Antibody edits against 8-oxo-dGTP diphosphatase

This site on 8-oxo-dGTP diphosphatase from Bacillota poses a mixed chemical problem: an antibody must accommodate an acidic loop, basic side chains and a nonpolar, partly aromatic surface all at once. The structures here are modeled, so every effect on binding is a prediction rather than a measurement.

Target: MKQVTAAIIRQDNKVLIAQRAADDECGLLWEFPGGKLEEGETPEECITREIKEELNLDVEVIDIFTTSIYRYNSQDIKFTVFNVRLIGGNLRLNVHNQVKWVDINQLKNYNFMPADIEFVEKLVRDV

Starting antibody Fv: VH: EVQLLESGGGLVQPGGSLRLSCAASGFTLIDFSMSWVRQAPGKGLEWVSSIIGDRAYTYYADSVKGRFTISRDNSKNTLYLQMNSLRAEDTAVYYCARGQHELFVDDPDSHVWGQGTTVTVSS VL: QAVLTQPASLSASPGASASLTCTLRSGSGLRIGNVYWYQQKPGSPPQYLLRYKSDSRKQQGSGVPSRFSGSKDASANAGILLISGLQSEDEADYYCMIIQNGGYVFGGGTKLTVL

A model of the two together, with the target as the first chain:
Amino acid sequence: MKQVTAAIIRQDNKVLIAQRAADDECGLLWEFPGGKLEEGETPEECITREIKEELNLDVEVIDIFTTSIYRYNSQDIKFTVFNVRLIGGNLRLNVHNQVKWVDINQLKNYNFMPADIEFVEKLVRDV
Amino acid sequence: EVQLLESGGGLVQPGGSLRLSCAASGFTLIDFSMSWVRQAPGKGLEWVSSIIGDRAYTYYADSVKGRFTISRDNSKNTLYLQMNSLRAEDTAVYYCARGQHELFVDDPDSHVWGQGTTVTVSS
Amino acid sequence: QAVLTQPASLSASPGASASLTCTLRSGSGLRIGNVYWYQQKPGSPPQYLLRYKSDSRKQQGSGVPSRFSGSKDASANAGILLISGLQSEDEADYYCMIIQNGGYVFGGGTKLTVL
Repeated sequence: MKQVTAAIIRQDNKVLIAQRAADDECGLLWEFPGGKLEEGETPEECITREIKEELNLDVEVIDIFTTSIYRYNSQDIKFTVFNVRLIGGNLRLNVHNQVKWVDINQLKNYNFMPADIEFVEKLVRDV
Repeated sequence: EVQLLESGGGLVQPGGSLRLSCAASGFTLIDFSMSWVRQAPGKGLEWVSSIIGDRAYTYYADSVKGRFTISRDNSKNTLYLQMNSLRAEDTAVYYCARGQHELFVDDPDSHVWGQGTTVTVSS
Repeated sequence: QAVLTQPASLSASPGASASLTCTLRSGSGLRIGNVYWYQQKPGSPPQYLLRYKSDSRKQQGSGVPSRFSGSKDASANAGILLISGLQSEDEADYYCMIIQNGGYVFGGGTKLTVL
């Protein structure tokens, strides 16, 4: 089973969202940053590595925000979304078109990747 | 067993309208970027329109903006192209094309083309 | 407005290699990014071959022989499709494509003749 991780990165009353690269077919859609697990990697190691690679930020995992199962081509994919604490680093956009710190009540103004919509809905609901 | 089947082409006079359909089978249409691409007789490929995302974020070539509307019916797993105010230069084979999966960007089977449907705009 | 330019035709012998270029020009000086390649044989729809952005961000289409590969010429702002070990069935039209702000831009196509 393939596993994908994502991070809820908070600062004050805002969360960090990232816009996919403009040169991709699903470009300009918004997402919570993350990526696929590599061999021998825990989900916590994965999200820490992915945030460093993609944004040059250092994060510490707090706990699991949510998990979900997404079905594709008779395979299940497990998403694990973490609450994380930003602990350092200097923001650099290594893969994304742009990023934004957005108040949770404004997230509905952004067109998200389909799998991430449920995370937006939970964030809004949990406020 | 992924298939895309276009229909709705035909002969139409300038100023007329047609609606093209693309019936998708073997996959869920909303999980992929979907496009219409046309090819005039003896010419190259020309992108017409795309639809992506749950909220149906749509894009159009300048040559068709205001005249064509891309849409989908998720309950029928069908992509549409409504073509209005047709012109002679709209004469082409219209292909339905499945692009990248919105999550699995490395899927080598993601890109699929239909066989096309022919639109002829002539008096 | 971004324009992709491909040579209209190219000829090469069986067993040789063909290098098909796809040059991006724009008023804004946009650098070529992710390049998609398609093959089209007469009477058939196009078929996806591969995409290439970098050696770490590329994808070969399912069933596409490894003798098809992508690269870039950064100095020319161009994508390149390399076909090695040319076979008679490689005779076809080849299109490049890029995505810009949700819109697709196709090159004009190159007719490859194998003789």

Numbering is sequential along each chain. Antibody residues are marked VH or VL, and unmarked residues belong to the target.

1. Q: What does VH Q100H do in CDR-H3? A: Predicted binding is much weaker. Glutamine rests against E25 and forms a backbone hydrogen bond with it. The mutant cannot be placed reliably, so a poor fit for the rigid histidine ring is only an inference.

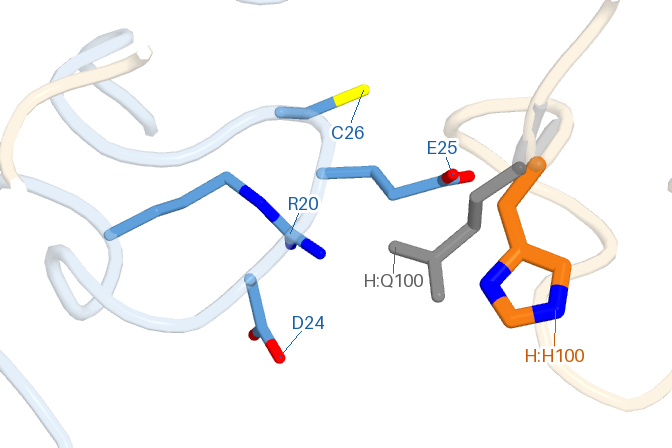
VH Q100H near D24, E25 and C26, with the old side chain gray, the new one orange and target residues blue. In every panel, a dashed line is a polar contact in that particular model; only those that persist from model to model count as bonds in the text.

2. Q: How does VH F104L in CDR-H3 fare? A: Predicted affinity increases, and this mutant becomes the working design. Phenylalanine lies against Y72 and I77, whereas leucine makes no lasting contact. The benefit may come from a shifted fit, in which VH I52 reaches P114 and VH Y57 gains L29 and the F112 backbone.

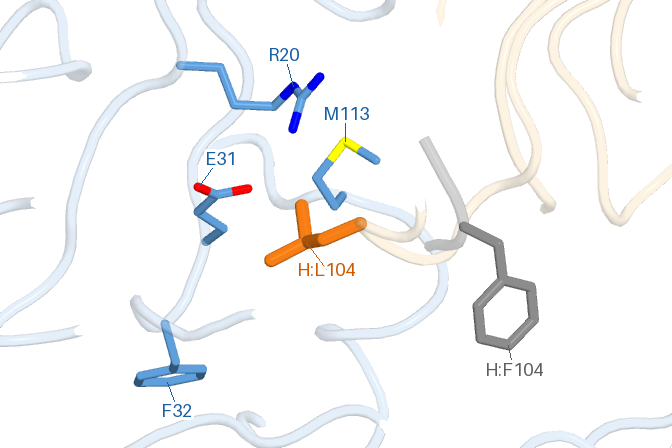
VH F104L near target R20, E31 and M113, with the old binder overlaid on the new pose.

3. Q: What follows from VH D109R in CDR-H3? A: The edit is computed to be highly unfavorable. Aspartate has no regular target partner, and the mutant's position is uncertain, so contacts offer no explanation. Reversing the charge may disturb the loop.

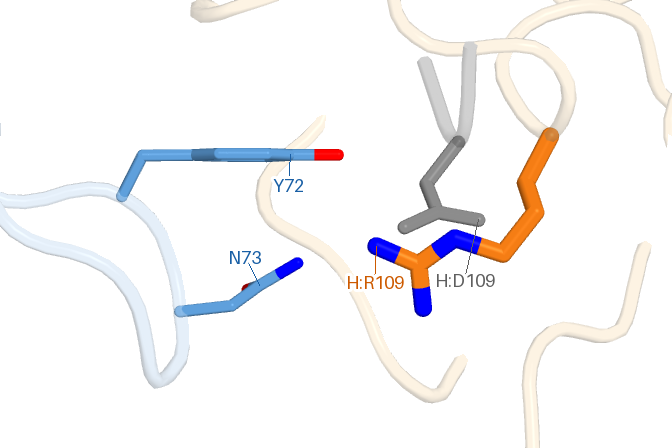
VH D109R near Y72 and N73.

4. Q: What happens with VH Y57K in CDR-H2? A: Predicted affinity decreases sharply. Tyrosine touches L29 and N111 and hydrogen-bonds to the F112 backbone, while the mutant yields no dependable arrangement. A flexible, charged lysine probably cannot replace that ring and hydroxyl.

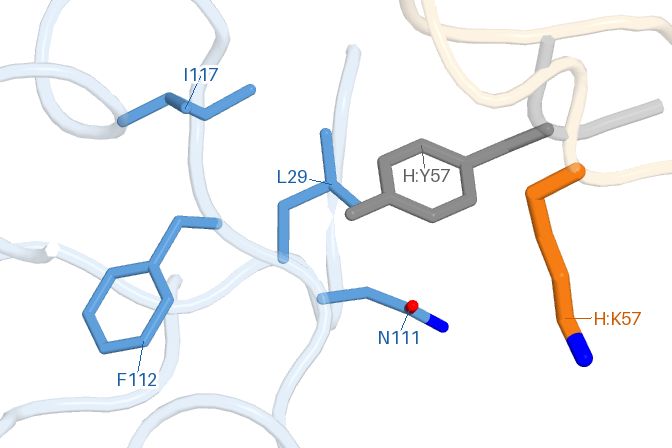
VH Y57K near L29, N111 and F112.

5. Q: What is the effect of VH D107F in CDR-H3? A: Predicted binding is weaker. Phenylalanine leans on Y72 but cannot make aspartate's hydrogen bond to it, suggesting that the polar interaction is worth more than added nonpolar surface.

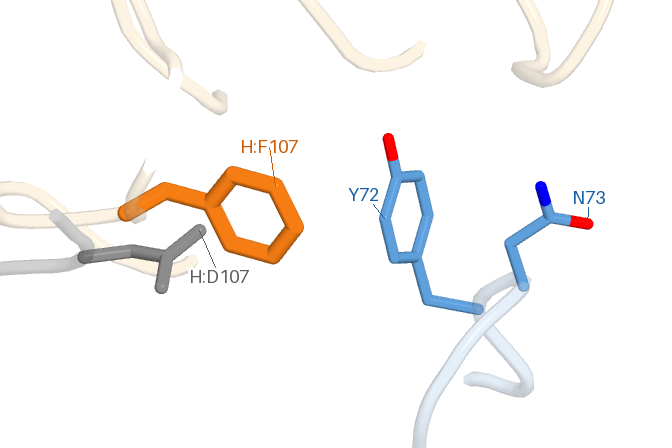
VH D107F beside Y72 and N73.

6. Q: What does VH L104Y do in CDR-H3? A: Predicted affinity decreases greatly. Tyrosine reaches K2, Y72 and I77, where leucine has no stable contact. However, VL N34 and VL Y36 lose hydrogen bonds to D24 and E25, and VH I52 leaves P114. Accommodating tyrosine may cost more elsewhere than it gains locally.

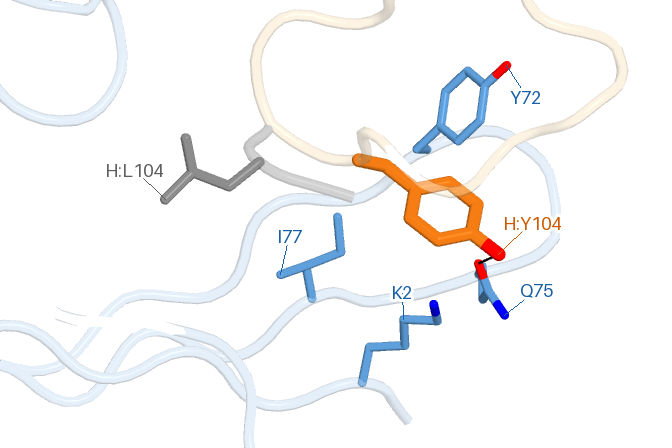
VH L104Y near K2, Y72 and I77, with the old binder overlaid on the new pose.

7. Q: How does VH E102N in CDR-H3 fare? A: It is computed to be unfavorable. Glutamate touches both P114 and A115 in a target helix, but the shorter, neutral asparagine retains only P114. VH Y57 also loses its bond to F112. Reach, charge or both may matter.

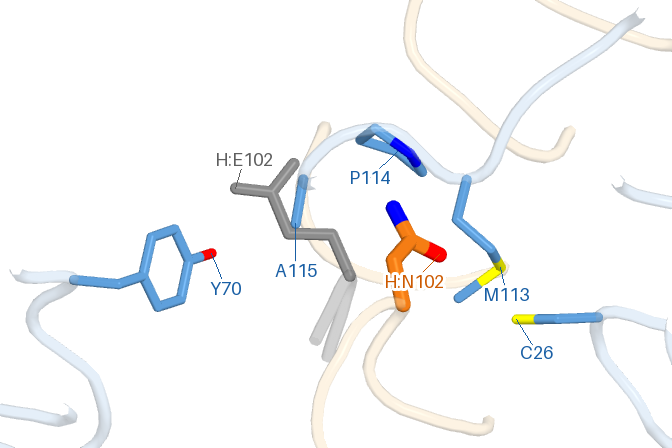
VH E102N beside M113, P114 and A115.

8. Q: What follows from VH S110I in CDR-H3? A: Predicted binding is far weaker. Serine only grazes Y72, and isoleucine finds no consistent partner. Hydrogen bonds to E25 shift from VH H111 and VL Y36 to VH S33 and VL Y104, so the branched side chain may act indirectly by reshaping the loop.

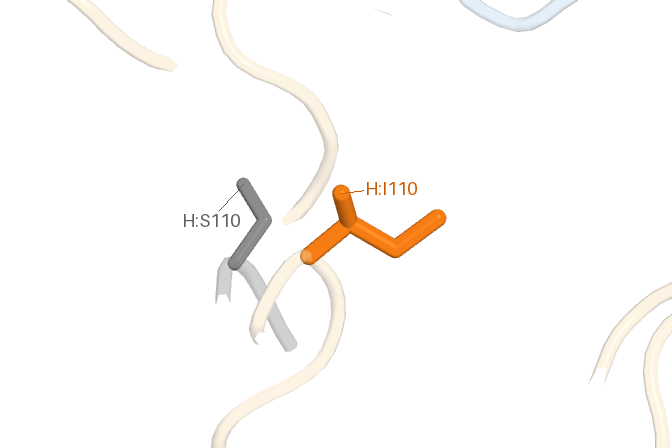
VH S110I, with the old binder overlaid on the new pose and no target residue close enough to draw.

9. Q: What happens when VH G53P in CDR-H2 accompanies VH S110D in CDR-H3? A: Together they are computed to be strongly unfavorable. Proline, like glycine, just brushes P114, and aspartate lacks serine's light touch on Y72. Hydrogen bonds from VH Y57 to F112 and VH D107 to Y72 disappear. Either edit could distort its loop, and their effects cannot be separated.

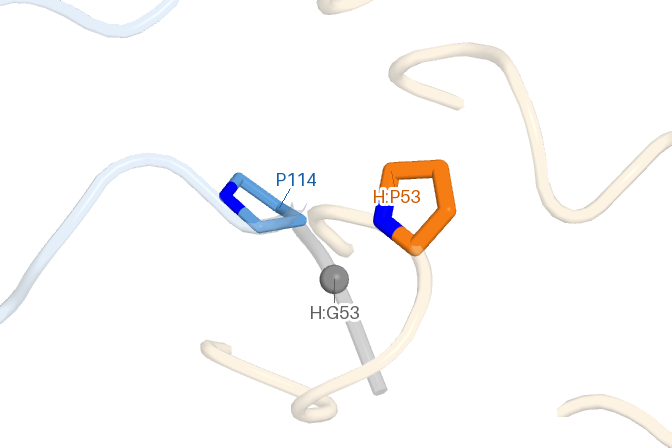
VH G53P near P114.

10. Q: What is the effect of VH L103I in CDR-H3? A: Predicted binding is stronger, and the edit joins the working design. Isoleucine keeps leucine's contacts with Y70, F79 and A115 while exchanging I77 for V4. Branching closer to the backbone apparently suits this nonpolar pocket.

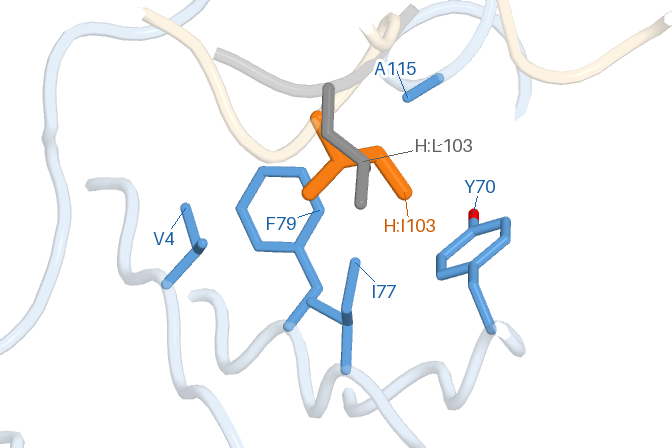
VH L103I among V4, Y70, I77, F79 and A115.

11. Q: What does VH I103F do at the same position? A: Predicted affinity decreases steeply. Phenylalanine still meets Y70, F79 and A115 but loses V4. Since it too is hydrophobic, its size or flat shape is the likelier problem.

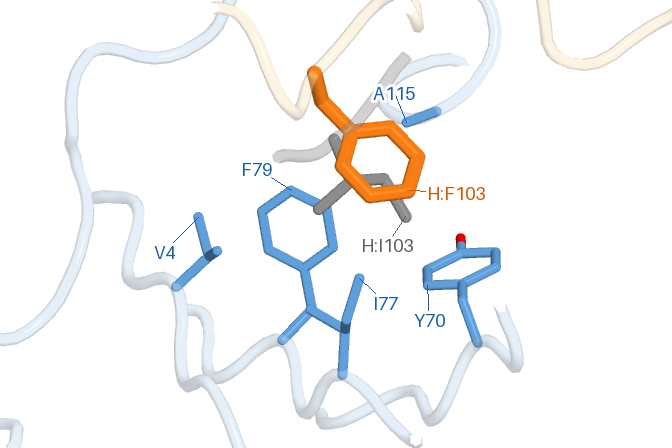
VH I103F among V4, Y70, I77, F79 and A115.

12. Q: How does VH D107W in CDR-H3 fare? A: For this mutant, predicted binding is weaker. Aspartate now forms a salt bridge with K2 as well as its hydrogen bond to Y72. Tryptophan merely rests on K2, again suggesting that an aromatic ring substitutes poorly for this carboxylate.

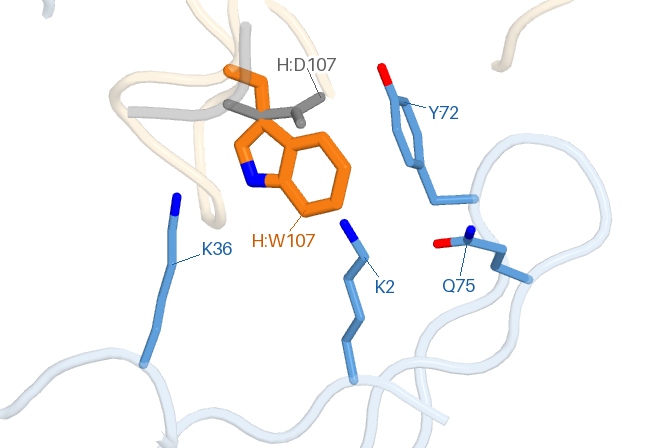
VH D107W near K2, K36 and Y72.

13. Q: What follows from VH H101W in CDR-H3? A: The edit is computed to be unfavorable. Tryptophan keeps histidine's contact with Y72 and adds I77, but VH L104 loses the contact it has by now made with Y72. The larger ring may crowd its neighbors.

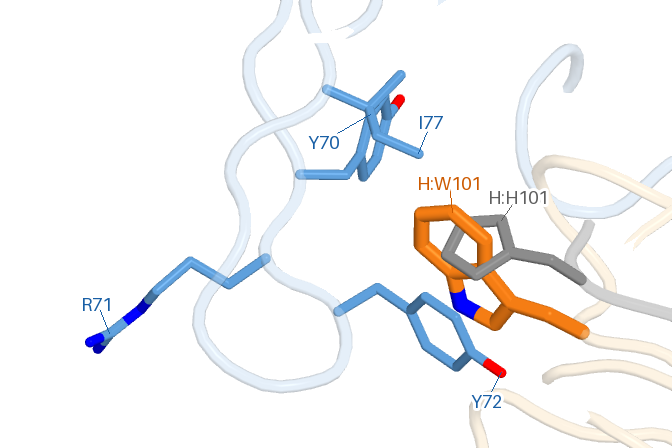
VH H101W beside Y70, R71, Y72 and I77.

14. Q: What happens when VH S33V in CDR-H1 accompanies VH V105K in CDR-H3? A: Predicted affinity increases, and both edits enter the working design. At VH 33, either side chain only skims E25 and C26. At VH 105, valine's backbone hydrogen bond to K36 gives way to a lysine salt bridge with E31 and contact with the like-charged R20. The bridge plausibly outweighs that repulsion, though neither edit is tested alone.

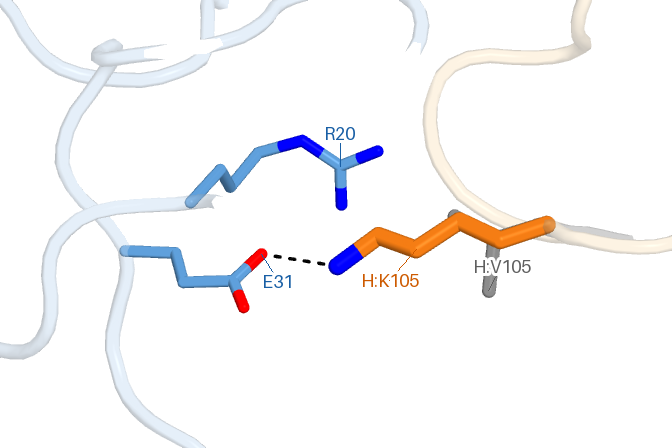
VH V105K near R20 and E31.

15. Q: What is the effect of VL N34Y in CDR-L1? A: Predicted binding is essentially unchanged, and the working design keeps asparagine. Both residues touch D23 and form a backbone hydrogen bond with it, but tyrosine drops the bond to D24. Gains elsewhere, including a bond from VH H111 to E25, may compensate.

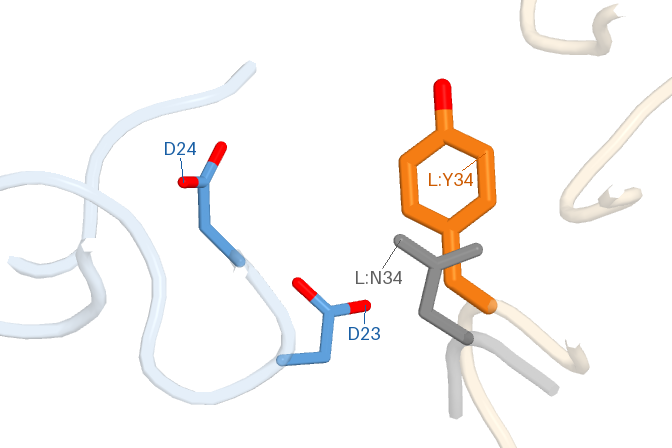
VL N34Y beside D23 and D24.

16. Q: What does VH L104F do in CDR-H3? A: It is computed to be favorable and is carried forward. Leucine by now touches K2, K36, Y72 and I77. Phenylalanine keeps these and adds V4, while VH H101 and VH K105 gain hydrogen bonds to R71 and K36. This reverses mutant 2, probably because the intervening edits change how the loop presents the ring.

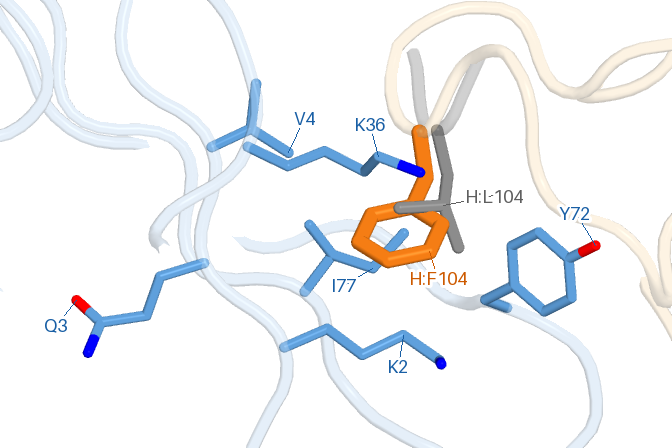
VH L104F among K2, V4, K36, Y72 and I77.

17. Q: How does VH K105W in CDR-H3 fare? A: Predicted binding is much weaker. Lysine's salt bridge with E31 and backbone bond to K36 vanish, leaving tryptophan in faint contact with R20. Relief from the like charge seems too little to repay those losses.

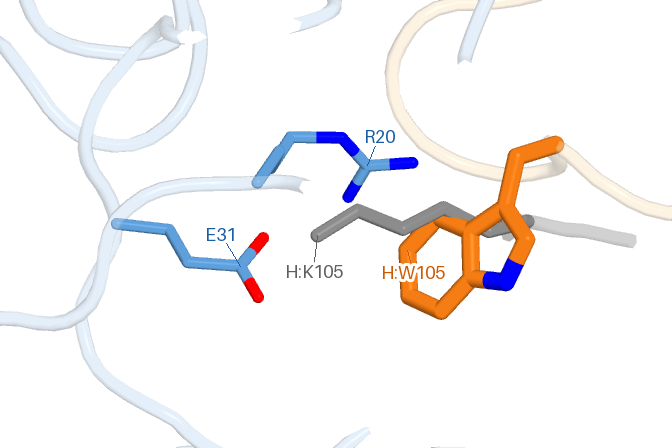
VH K105W near R20 and E31.

The best design overall is mutant 16, whose predicted binding is far stronger than that of the starting antibody. Its net edits are VH S33V, VH L103I and VH V105K.

Final antibody Fv: VH: EVQLLESGGGLVQPGGSLRLSCAASGFTLIDFVMSWVRQAPGKGLEWVSSIIGDRAYTYYADSVKGRFTISRDNSKNTLYLQMNSLRAEDTAVYYCARGQHEIFKDDPDSHVWGQGTTVTVSS VL: QAVLTQPASLSASPGASASLTCTLRSGSGLRIGNVYWYQQKPGSPPQYLLRYKSDSRKQQGSGVPSRFSGSKDASANAGILLISGLQSEDEADYYCMIIQNGGYVFGGGTKLTVL

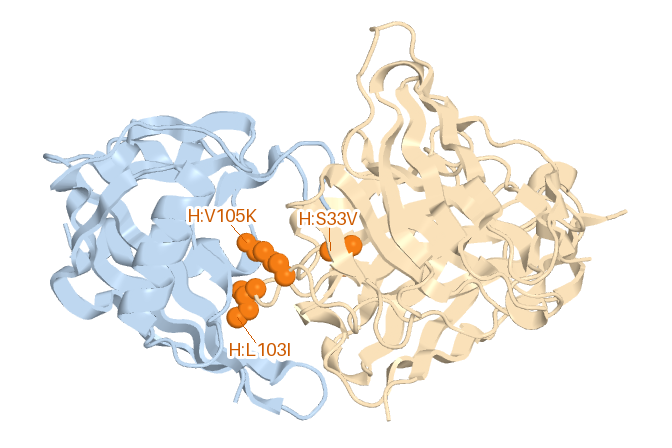
The final complex, with the target pale blue, the binder pale orange and side chains that differ from the start as orange spheres.

The predictions favor an interface centered on CDR-H3. Branched, aliphatic VH I103 fits against Y70, I77 and F79. Aromatic VH F104 spans K2, V4, K36, Y72 and I77, although it outperforms leucine only with the other retained edits present. Around this core, the models prefer polar side chains: VH Q100 at E25, VH H101 and VH D107 at Y72, VH E102 at P114 and, alongside VH V33, positively charged VH K105 at E31. Beyond that loop, VH Y57 supplies a ring for L29 and N111 and a hydrogen bond to F112, while VL N34, VL K53 and VL Y104 give the acidic D23 to E25 stretch polar partners.

The predictions argue against replacing VH H101, VH I103, VH K105 or VH D107 with bulkier aromatics, and against histidine at VH 100, asparagine at VH 102, tyrosine at VH 104 or lysine at VH 57. They also favor keeping VH D109 acidic and VH S110 small and neutral, even though those side chains make little direct contact with the target.